Reading a nanobody interface on a DUF1499 protein

The surface covered by this nanobody takes in a sheet of strands, rich in charged and polar side chains, and a helix near the target's N-terminus. The target is a DUF1499 domain-containing protein from Crateriforma, possibly just one domain of it.

Target sequence: MLDNWIKGLTQNYARYDAESKDHDLRPVAMALSVDAMRQRLESWTQLQSHWSVIGHEGRDGRCHLHLTRKTQLFGFVDDINVEIVPDANGCLVHAESQSRVGKGDFGQNKRNLKELRHGIMG

Starting nanobody: QVQLQESGGGLVQAGSSLRLACAATGSSFIAQVMGWYRQAPGKQRGMVAIITIGGTTSYADSVKGRFTISRDNAKNTVYLQMNSLKPEDTATYYCHAGRTLFGLSGGNPWKYWGQGTQVTVSS

Structure prediction before any mutation:
Amino acid sequence: MLDNWIKGLTQNYARYDAESKDHDLRPVAMALSVDAMRQRLESWTQLQSHWSVIGHEGRDGRCHLHLTRKTQLFGFVDDINVEIVPDANGCLVHAESQSRVGKGDFGQNKRNLKELRHGIMG
Amino acid sequence: QVQLQESGGGLVQAGSSLRLACAATGSSFIAQVMGWYRQAPGKQRGMVAIITIGGTTSYADSVKGRFTISRDNAKNTVYLQMNSLKPEDTATYYCHAGRTLFGLSGGNPWKYWGQGTQVTVSS
């Protein structure tokens, strides 16, 4: 479907992007299997007081991992949806962060993805 | 597994209204986007309306002003209120849900579809 009309739907949203000028907001290649990477992120998330693991699903060697983060201001929920795919030397990790409510996230979804990057890199 | 269950279709006269509903079920599934697509015989499936978890909507031009999409995030359910129905609205209507808006490889591989519900509008 048309990407342009979908882009109009991305207020309160951030994603990793291979062409991002901020290198900390690019997909991350890791020398781990898809399942090992998923387990690392679930374990890391269990150590984060504001984050929770919602669940995961596998399809065609890929894994989708759904995490949440509650913001400190009013306890709003951000959904962090991670896709982990096989890559030549392990896996490639992509993610999106989207707020459930409100207008303007004040950069929180980008900060969520930078925080997630620490979990990925270990 | 994610499952989508549609309801609310039927046969109505032109000018009538119908309300479609679709509940998404599955362990720990929370759709980032939900929507309705439709397909008439001999035509390609096309977007009717979509809504994000944050409430932002988009509509096909042919239904703007007549159809309203809404969702109840607590129930993981999307609705389509269809007013002023026309014979050209006759189609199978499919519920759609996605775990992501864009996905990694230039597509959104985590897309889910209902079985479809028939809407028939007689003149």

All structures and outcomes here come from computation, so "better" refers to a predicted interface and never to a measured affinity. Residues are numbered sequentially along each chain, without an antibody scheme. Substitutions are always in the binder, and each mutant is compared with the baseline, the best design so far.

What does T100→S/W110→F do in CDR3? The modelled interface improves, and this mutant becomes the baseline. S100 rests on target E96 as the threonine did. F110 keeps most of the tryptophan's site, among target E57, R59, R62, C63, H64 and E83, while the neighbouring binder backbone gains hydrogen bonds to R62 and E83. A smaller ring may let the loop settle closer, though either substitution could be responsible.

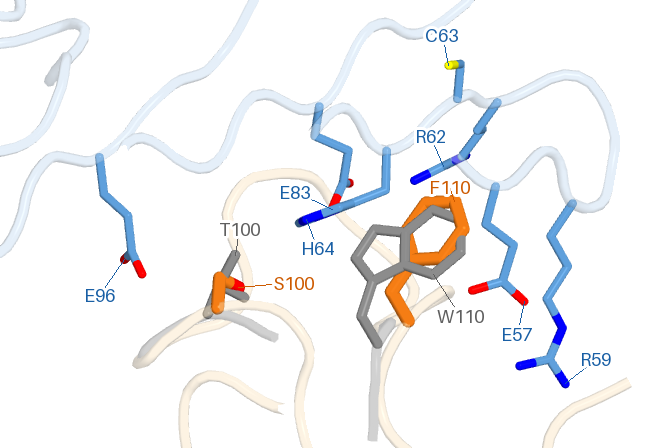
W110→F and T100→S near target E57, R59, R62, H64, E83 and E96, with old side chains gray, new ones orange and target residues blue. Dashes in these pictures mark polar contacts in a single prediction; a bond that most other predictions lack is treated as absent in the text.

How does R99→L/F102→L, also in CDR3, fare? Computed binding goes up, and both leucines are carried forward. Position 99 gives up a salt bridge with target E57 but keeps its packing on H64 and its backbone hydrogen bond to N81. Position 102 leaves the region of the target helix for E83, H94, A95 and E96 on the sheet. Binder F29 now reaches target G55, E57 and H66, so broader packing plausibly outweighs the lost charge pair.

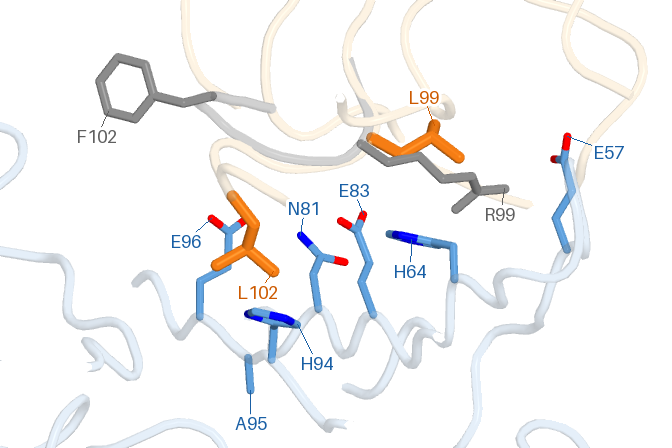
F102→L and R99→L near target E57, H64, N81, E83, H94 and E96, with the old binder laid onto the new pose.

What follows from S27→N/G106→F, in CDR1 and CDR3? The modelled interface deteriorates sharply. N27 loses the serine's faint contact with target E57. F106 gains packing on target H94 and a backbone bond to R62, but binder F29 slips off E57 and H66. Replacing a flexible glycine may shift the loops at a cost the new contacts cannot repay.

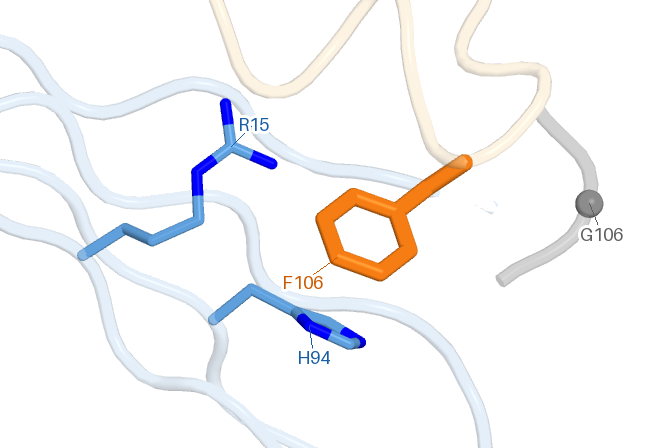
G106→F with target R15 and H94, the old binder laid onto the new pose.

What about I50→P/P109→I, in CDR2 and CDR3? The pair is predicted to be damaging. Position 50 still touches target W5, and 109 still holds R59 and R62. Elsewhere, binder T52, I53 and L104 lose contacts with target Q98, D79 and V85, respectively. Moving prolines changes the shapes a backbone can adopt, which could explain these indirect losses.

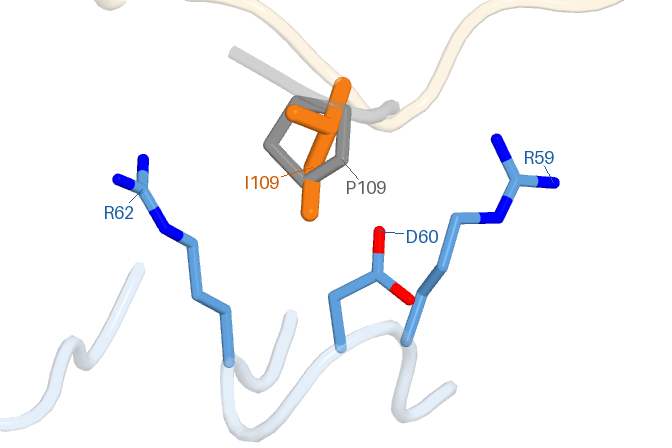
P109→I beside target R59, D60 and R62.

Where does I30→R/G103→A, in CDR1 and CDR3, lead? Computed binding goes down. R30 lies against target I54 and H66, making more contact than the isoleucine did. A103 loses the glycine's slight contact with target R15 and H94, and binder L104 comes off V85. The added methyl may disturb CDR3, but the contacts give no clear explanation.

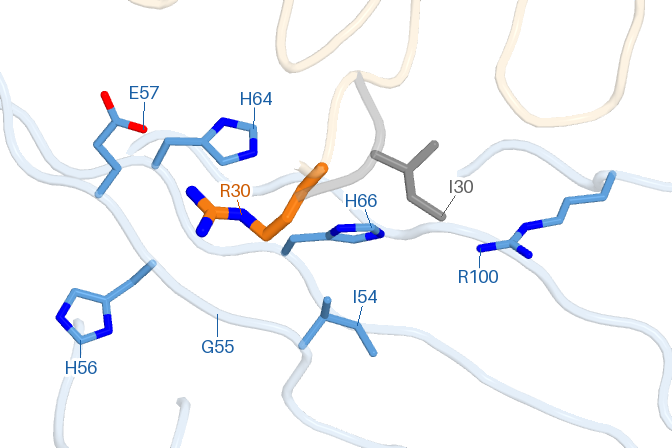
I30→R among target I54, G55, H56, E57, H64, H66 and R100.

How does CDR3 respond to S105→G/G106→L? The predicted damage is large. Position 105 loses its backbone hydrogen bond to target R62, L106 finds no lasting partner, and binder L104 leaves target V85. Both mutants with a bulky residue at 106 fare badly, hinting that this stretch needs its glycine, though neither tests that alone.

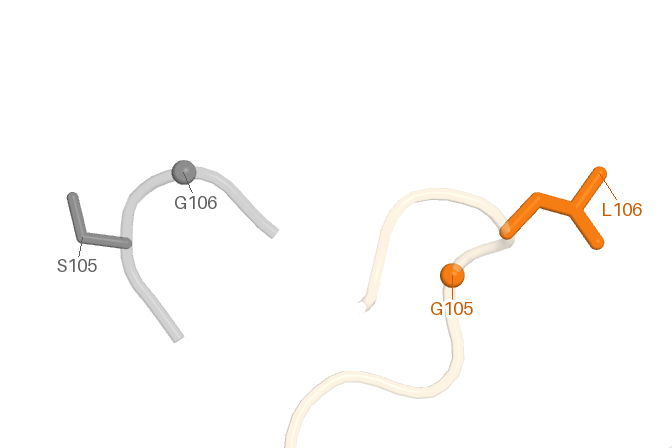
G106→L and S105→G, with the old binder laid onto the new pose and no target residue near enough to draw.

What happens with L99→R/L104→Q in CDR3? The modelled interface deteriorates. R99 restores the salt bridge with target E57, but binder F29 loses G55, E57 and H66, perhaps because arginine and phenylalanine compete for space. Q104 abandons the leucine's patch on target E83, V85 and H94 and touches I6 instead. The recovered charge pair does not appear to cover these losses.

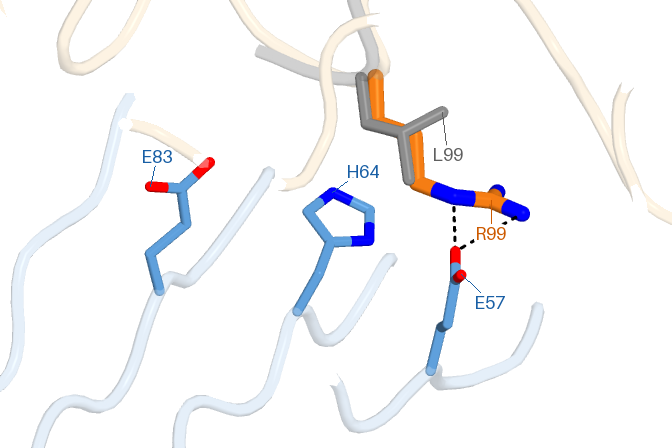
L99→R with target E57, H64 and E83.

What is the effect of S58→D/Y112→A, in CDR2 and CDR3? Computed binding falls steeply, and no reliable pose emerges. In the baseline, S58 sits against target W5, while Y112 hydrogen-bonds to E57 and leans on R59. A charge beside the tryptophan and removal of the tyrosine ring are both plausible costs, but there are no trustworthy new contacts to check.

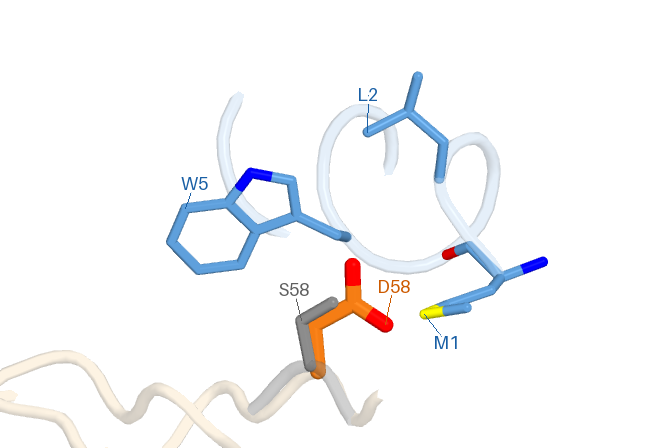
S58→D near target M1, L2 and W5, with the mutant laid onto the baseline's pose.

How does I50→P/L101→F/F110→N, spanning CDR2 and CDR3, compare? It is predicted to be highly damaging. P50 shifts from target W5 to L9, and F101 spreads beyond Y13 onto I6, L9, T10 and E96. N110 loses the phenylalanine's whole site around target R59, R62, C63, H64 and E83. Tryptophan and phenylalanine both fill that site, so a small polar replacement is a likely contributor.

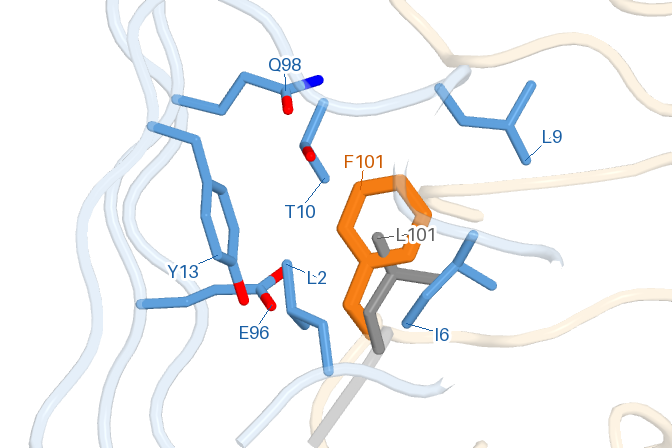
L101→F among target L2, I6, L9, T10, Y13, E96 and Q98.

What comes of G107→L/Y112→H in CDR3? The modelled interface deteriorates markedly. L107 loses the glycine's backbone hydrogen bond to target R62, and binder S105 and P109 lose theirs to R62 and R59. H112 only grazes target E57 and R59, probably being too short to reproduce the tyrosine's hydrogen bond. This part of the loop seems to let go as a unit.

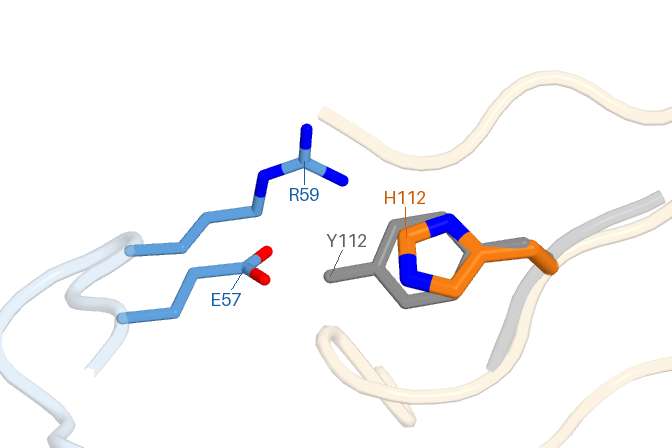
Y112→H beside target E57 and R59.

And T52→Y/L101→A, in CDR2 and CDR3? Computed binding drops a long way, and the nanobody docks differently. Position 52 leaves target W5 and Q98 for E57, H64 and H66. A101 loses the leucine's packing on target Y13 and its backbone bonds to R15 and E96. Tyrosine may be too large for the original site, or alanine too small to hold CDR3 there.

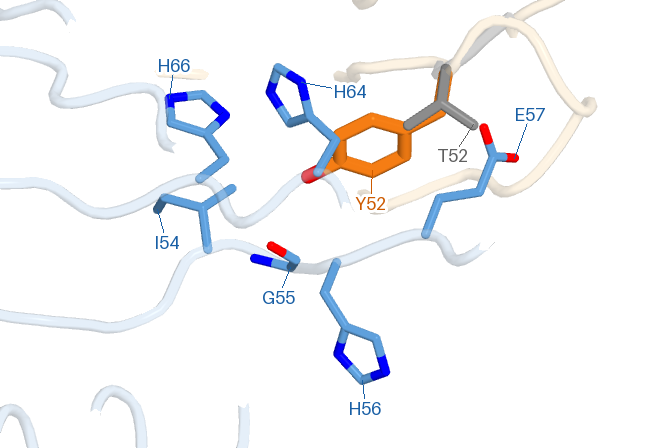
T52→Y near target I54, G55, E57, H64 and H66, with the old binder laid onto the new pose.

What does F29→N/L104→R/G107→E do across CDR1 and CDR3? The predicted damage is severe, again with an altered pose. N29 gives up the ring's broad contact with target G55, H56, E57, H64 and H66. R104 leaves target E83, V85 and H94, and E107 loses the backbone bond to R62. Even on this polar sheet, nonpolar side chains seem useful for covering histidine rings and the carbon portions of charged residues.

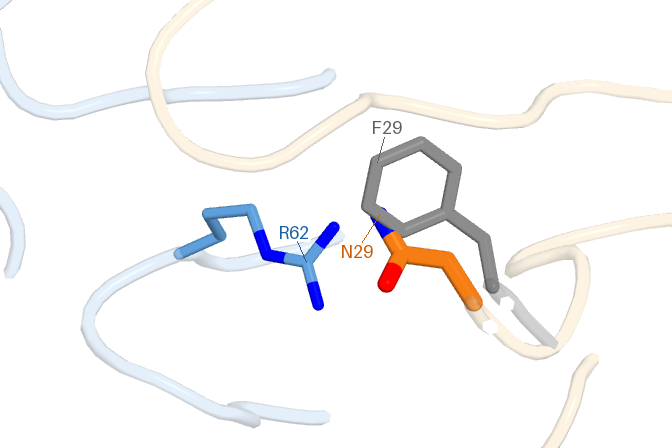
F29→N with target R62, the old binder laid onto the new pose.

How about S28→A/L99→I, in CDR1 and CDR3? The modelled interface deteriorates greatly. A28 loses the serine's light touch on target I54 and G55. I99 still meets target H64 but lacks the backbone bond to N81, and binder Q32 loses its hydrogen bonds to E96 and Q98. Isoleucine branches nearer the backbone than leucine and may push it out of position, though the missing hydroxyl at 28 could also matter.

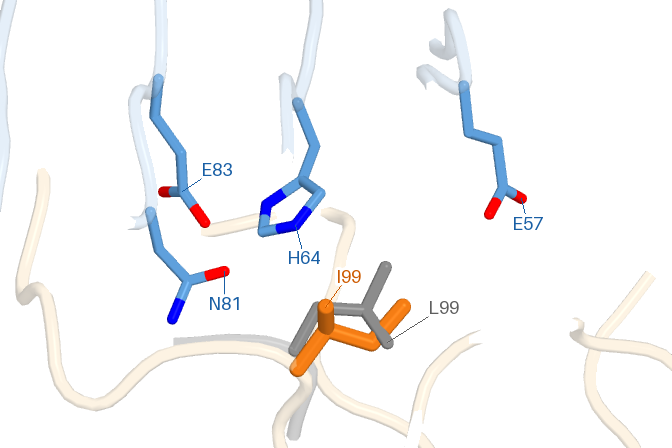
L99→I with target E57, H64, N81 and E83.

What results from S28→T/F29→L/T52→I in CDR1 and CDR2? The combination is predicted to be advantageous and becomes the baseline. T28 turns a glancing contact into a hydrogen bond to the backbone of target I54. L29 keeps the phenylalanine's site apart from E57. I52 trades a hydrogen bond to target Q98 for packing on L9 as well as W5, which suits that nonpolar helix face. Any of the three may contribute.

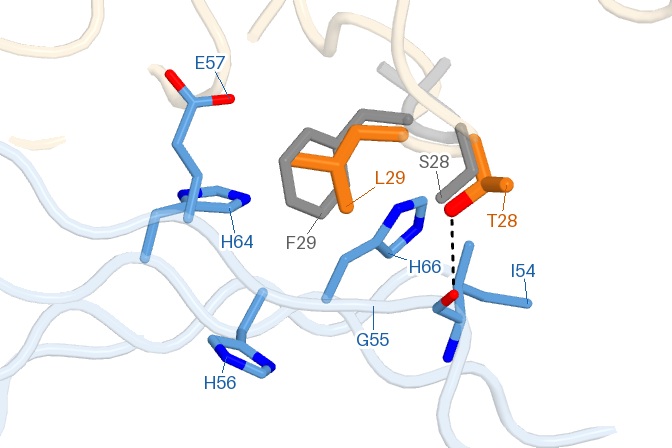
F29→L and S28→T along target I54, G55, H56, E57, H64 and H66.

How does S58→V/L101→F, in CDR2 and CDR3, turn out? Computed binding goes down. V58 stays on target W5, and F101 adds W5, L9 and E96 to the leucine's packing on Y13. However, binder T28 and Q32 lose their hydrogen bonds to target I54 and Q98, and binder I30 leaves H66. Extra bulk against the helix may dislodge CDR1 from the sheet.

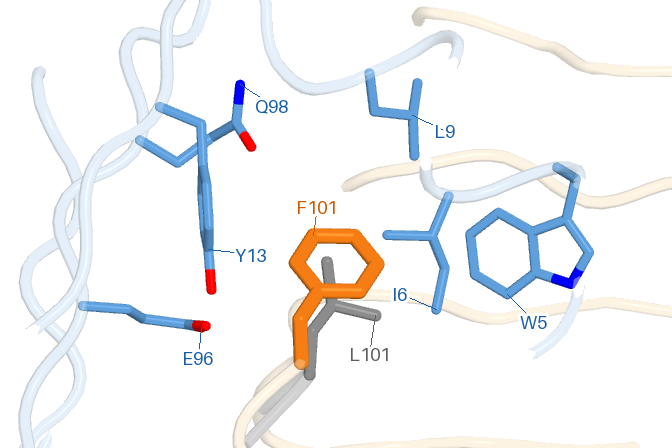
L101→F among target W5, I6, L9, Y13, E96 and Q98.

What happens under I30→E/V33→E/S100→N, in CDR1 and CDR3? The predicted damage is heavy, leaving no dependable pose. In the baseline, I30 touches target H66, S100 hydrogen-bonds to E83, and V33 has no consistent target contact. The new glutamates might be repelled by a sheet carrying D79, E83 and E96, but without a pose this is conjecture.

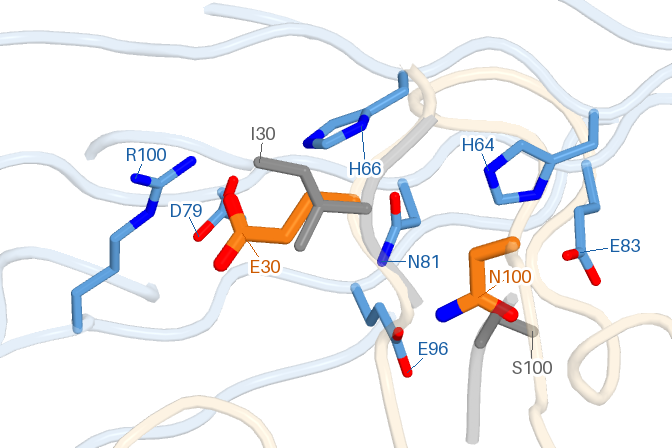
S100→N and I30→E near target H64, H66, D79, N81, E83 and E96, with the mutant laid onto the baseline's pose.

What does S58→V/S105→R, in CDR2 and CDR3, bring? The pair is predicted to be tolerated, with essentially no change, and the baseline stays. V58 touches target W5 as serine does. R105 keeps the backbone bond to target R62 and adds a salt bridge with D87, which may be too exposed to help. Valine's apparent tolerance here makes L101→F the likelier cause of the earlier decline with S58→V/L101→F.

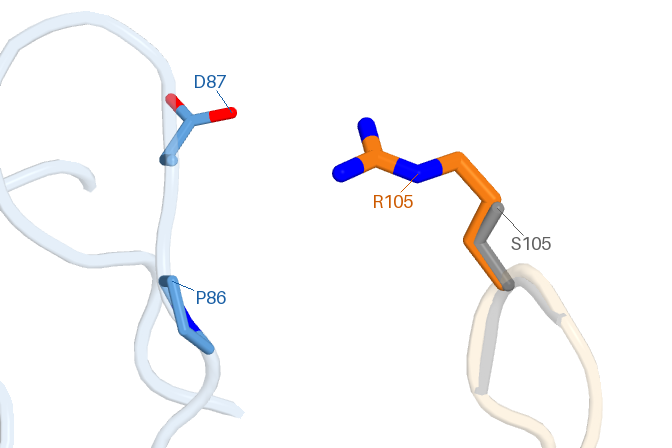
S105→R beside target P86 and D87.

The best design overall carries S28→T/F29→L/T52→I/R99→L/T100→S/F102→L/W110→F. Its modelled interface is confidently placed and far better than that of the starting nanobody.

Final nanobody: QVQLQESGGGLVQAGSSLRLACAATGSTLIAQVMGWYRQAPGKQRGMVAIIIIGGTTSYADSVKGRFTISRDNAKNTVYLQMNSLKPEDTATYYCHAGLSLLGLSGGNPFKYWGQGTQVTVSS

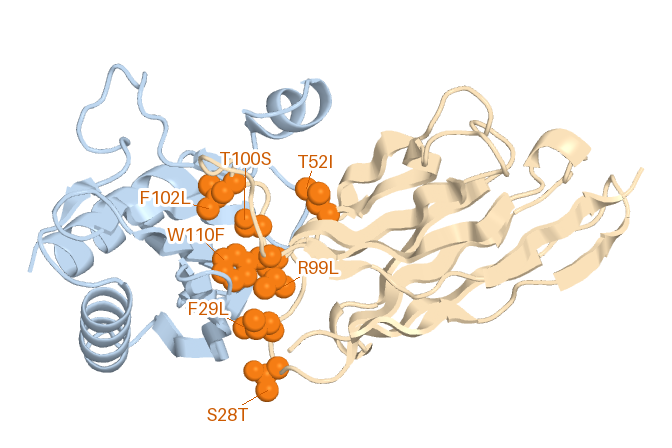
The whole final complex, with the target pale blue, the binder pale orange and side chains that differ from the start as orange spheres.

The predictions favor close-fitting nonpolar side chains, supported by backbone hydrogen bonds, although substitutions are always tested in groups and individual preferences remain inferences. On the sheet, they favor leucine at binder 29 and 99 over target H64 and its neighbours, leucine at 102 and 104 around target E83 and H94, and phenylalanine at 110 among target R59, R62 and H64. At the other side of the site, they favor isoleucine at binder 50 and 52 against target W5, and leucine at 101 against Y13.

The favored polar side chains have specific partners: binder T28 with the backbone of target I54, Q32 with Q98, S100 with E83, and Y112 with E57. The CDR3 backbone bonds to target R59, R62, N81 and E96 also look worth preserving, along with binder glycines 103, 106 and 107.

The predictions argue against polar replacements at binder 29, 104 and 110, aromatic bulk at 52 and 101, proline at 50, isoleucine at 99, smaller residues at 112, and new charges at 30, 33 and 58. Neither mutant that adds a salt bridge improves computed binding, so on this target a new contact is best judged together with what it displaces.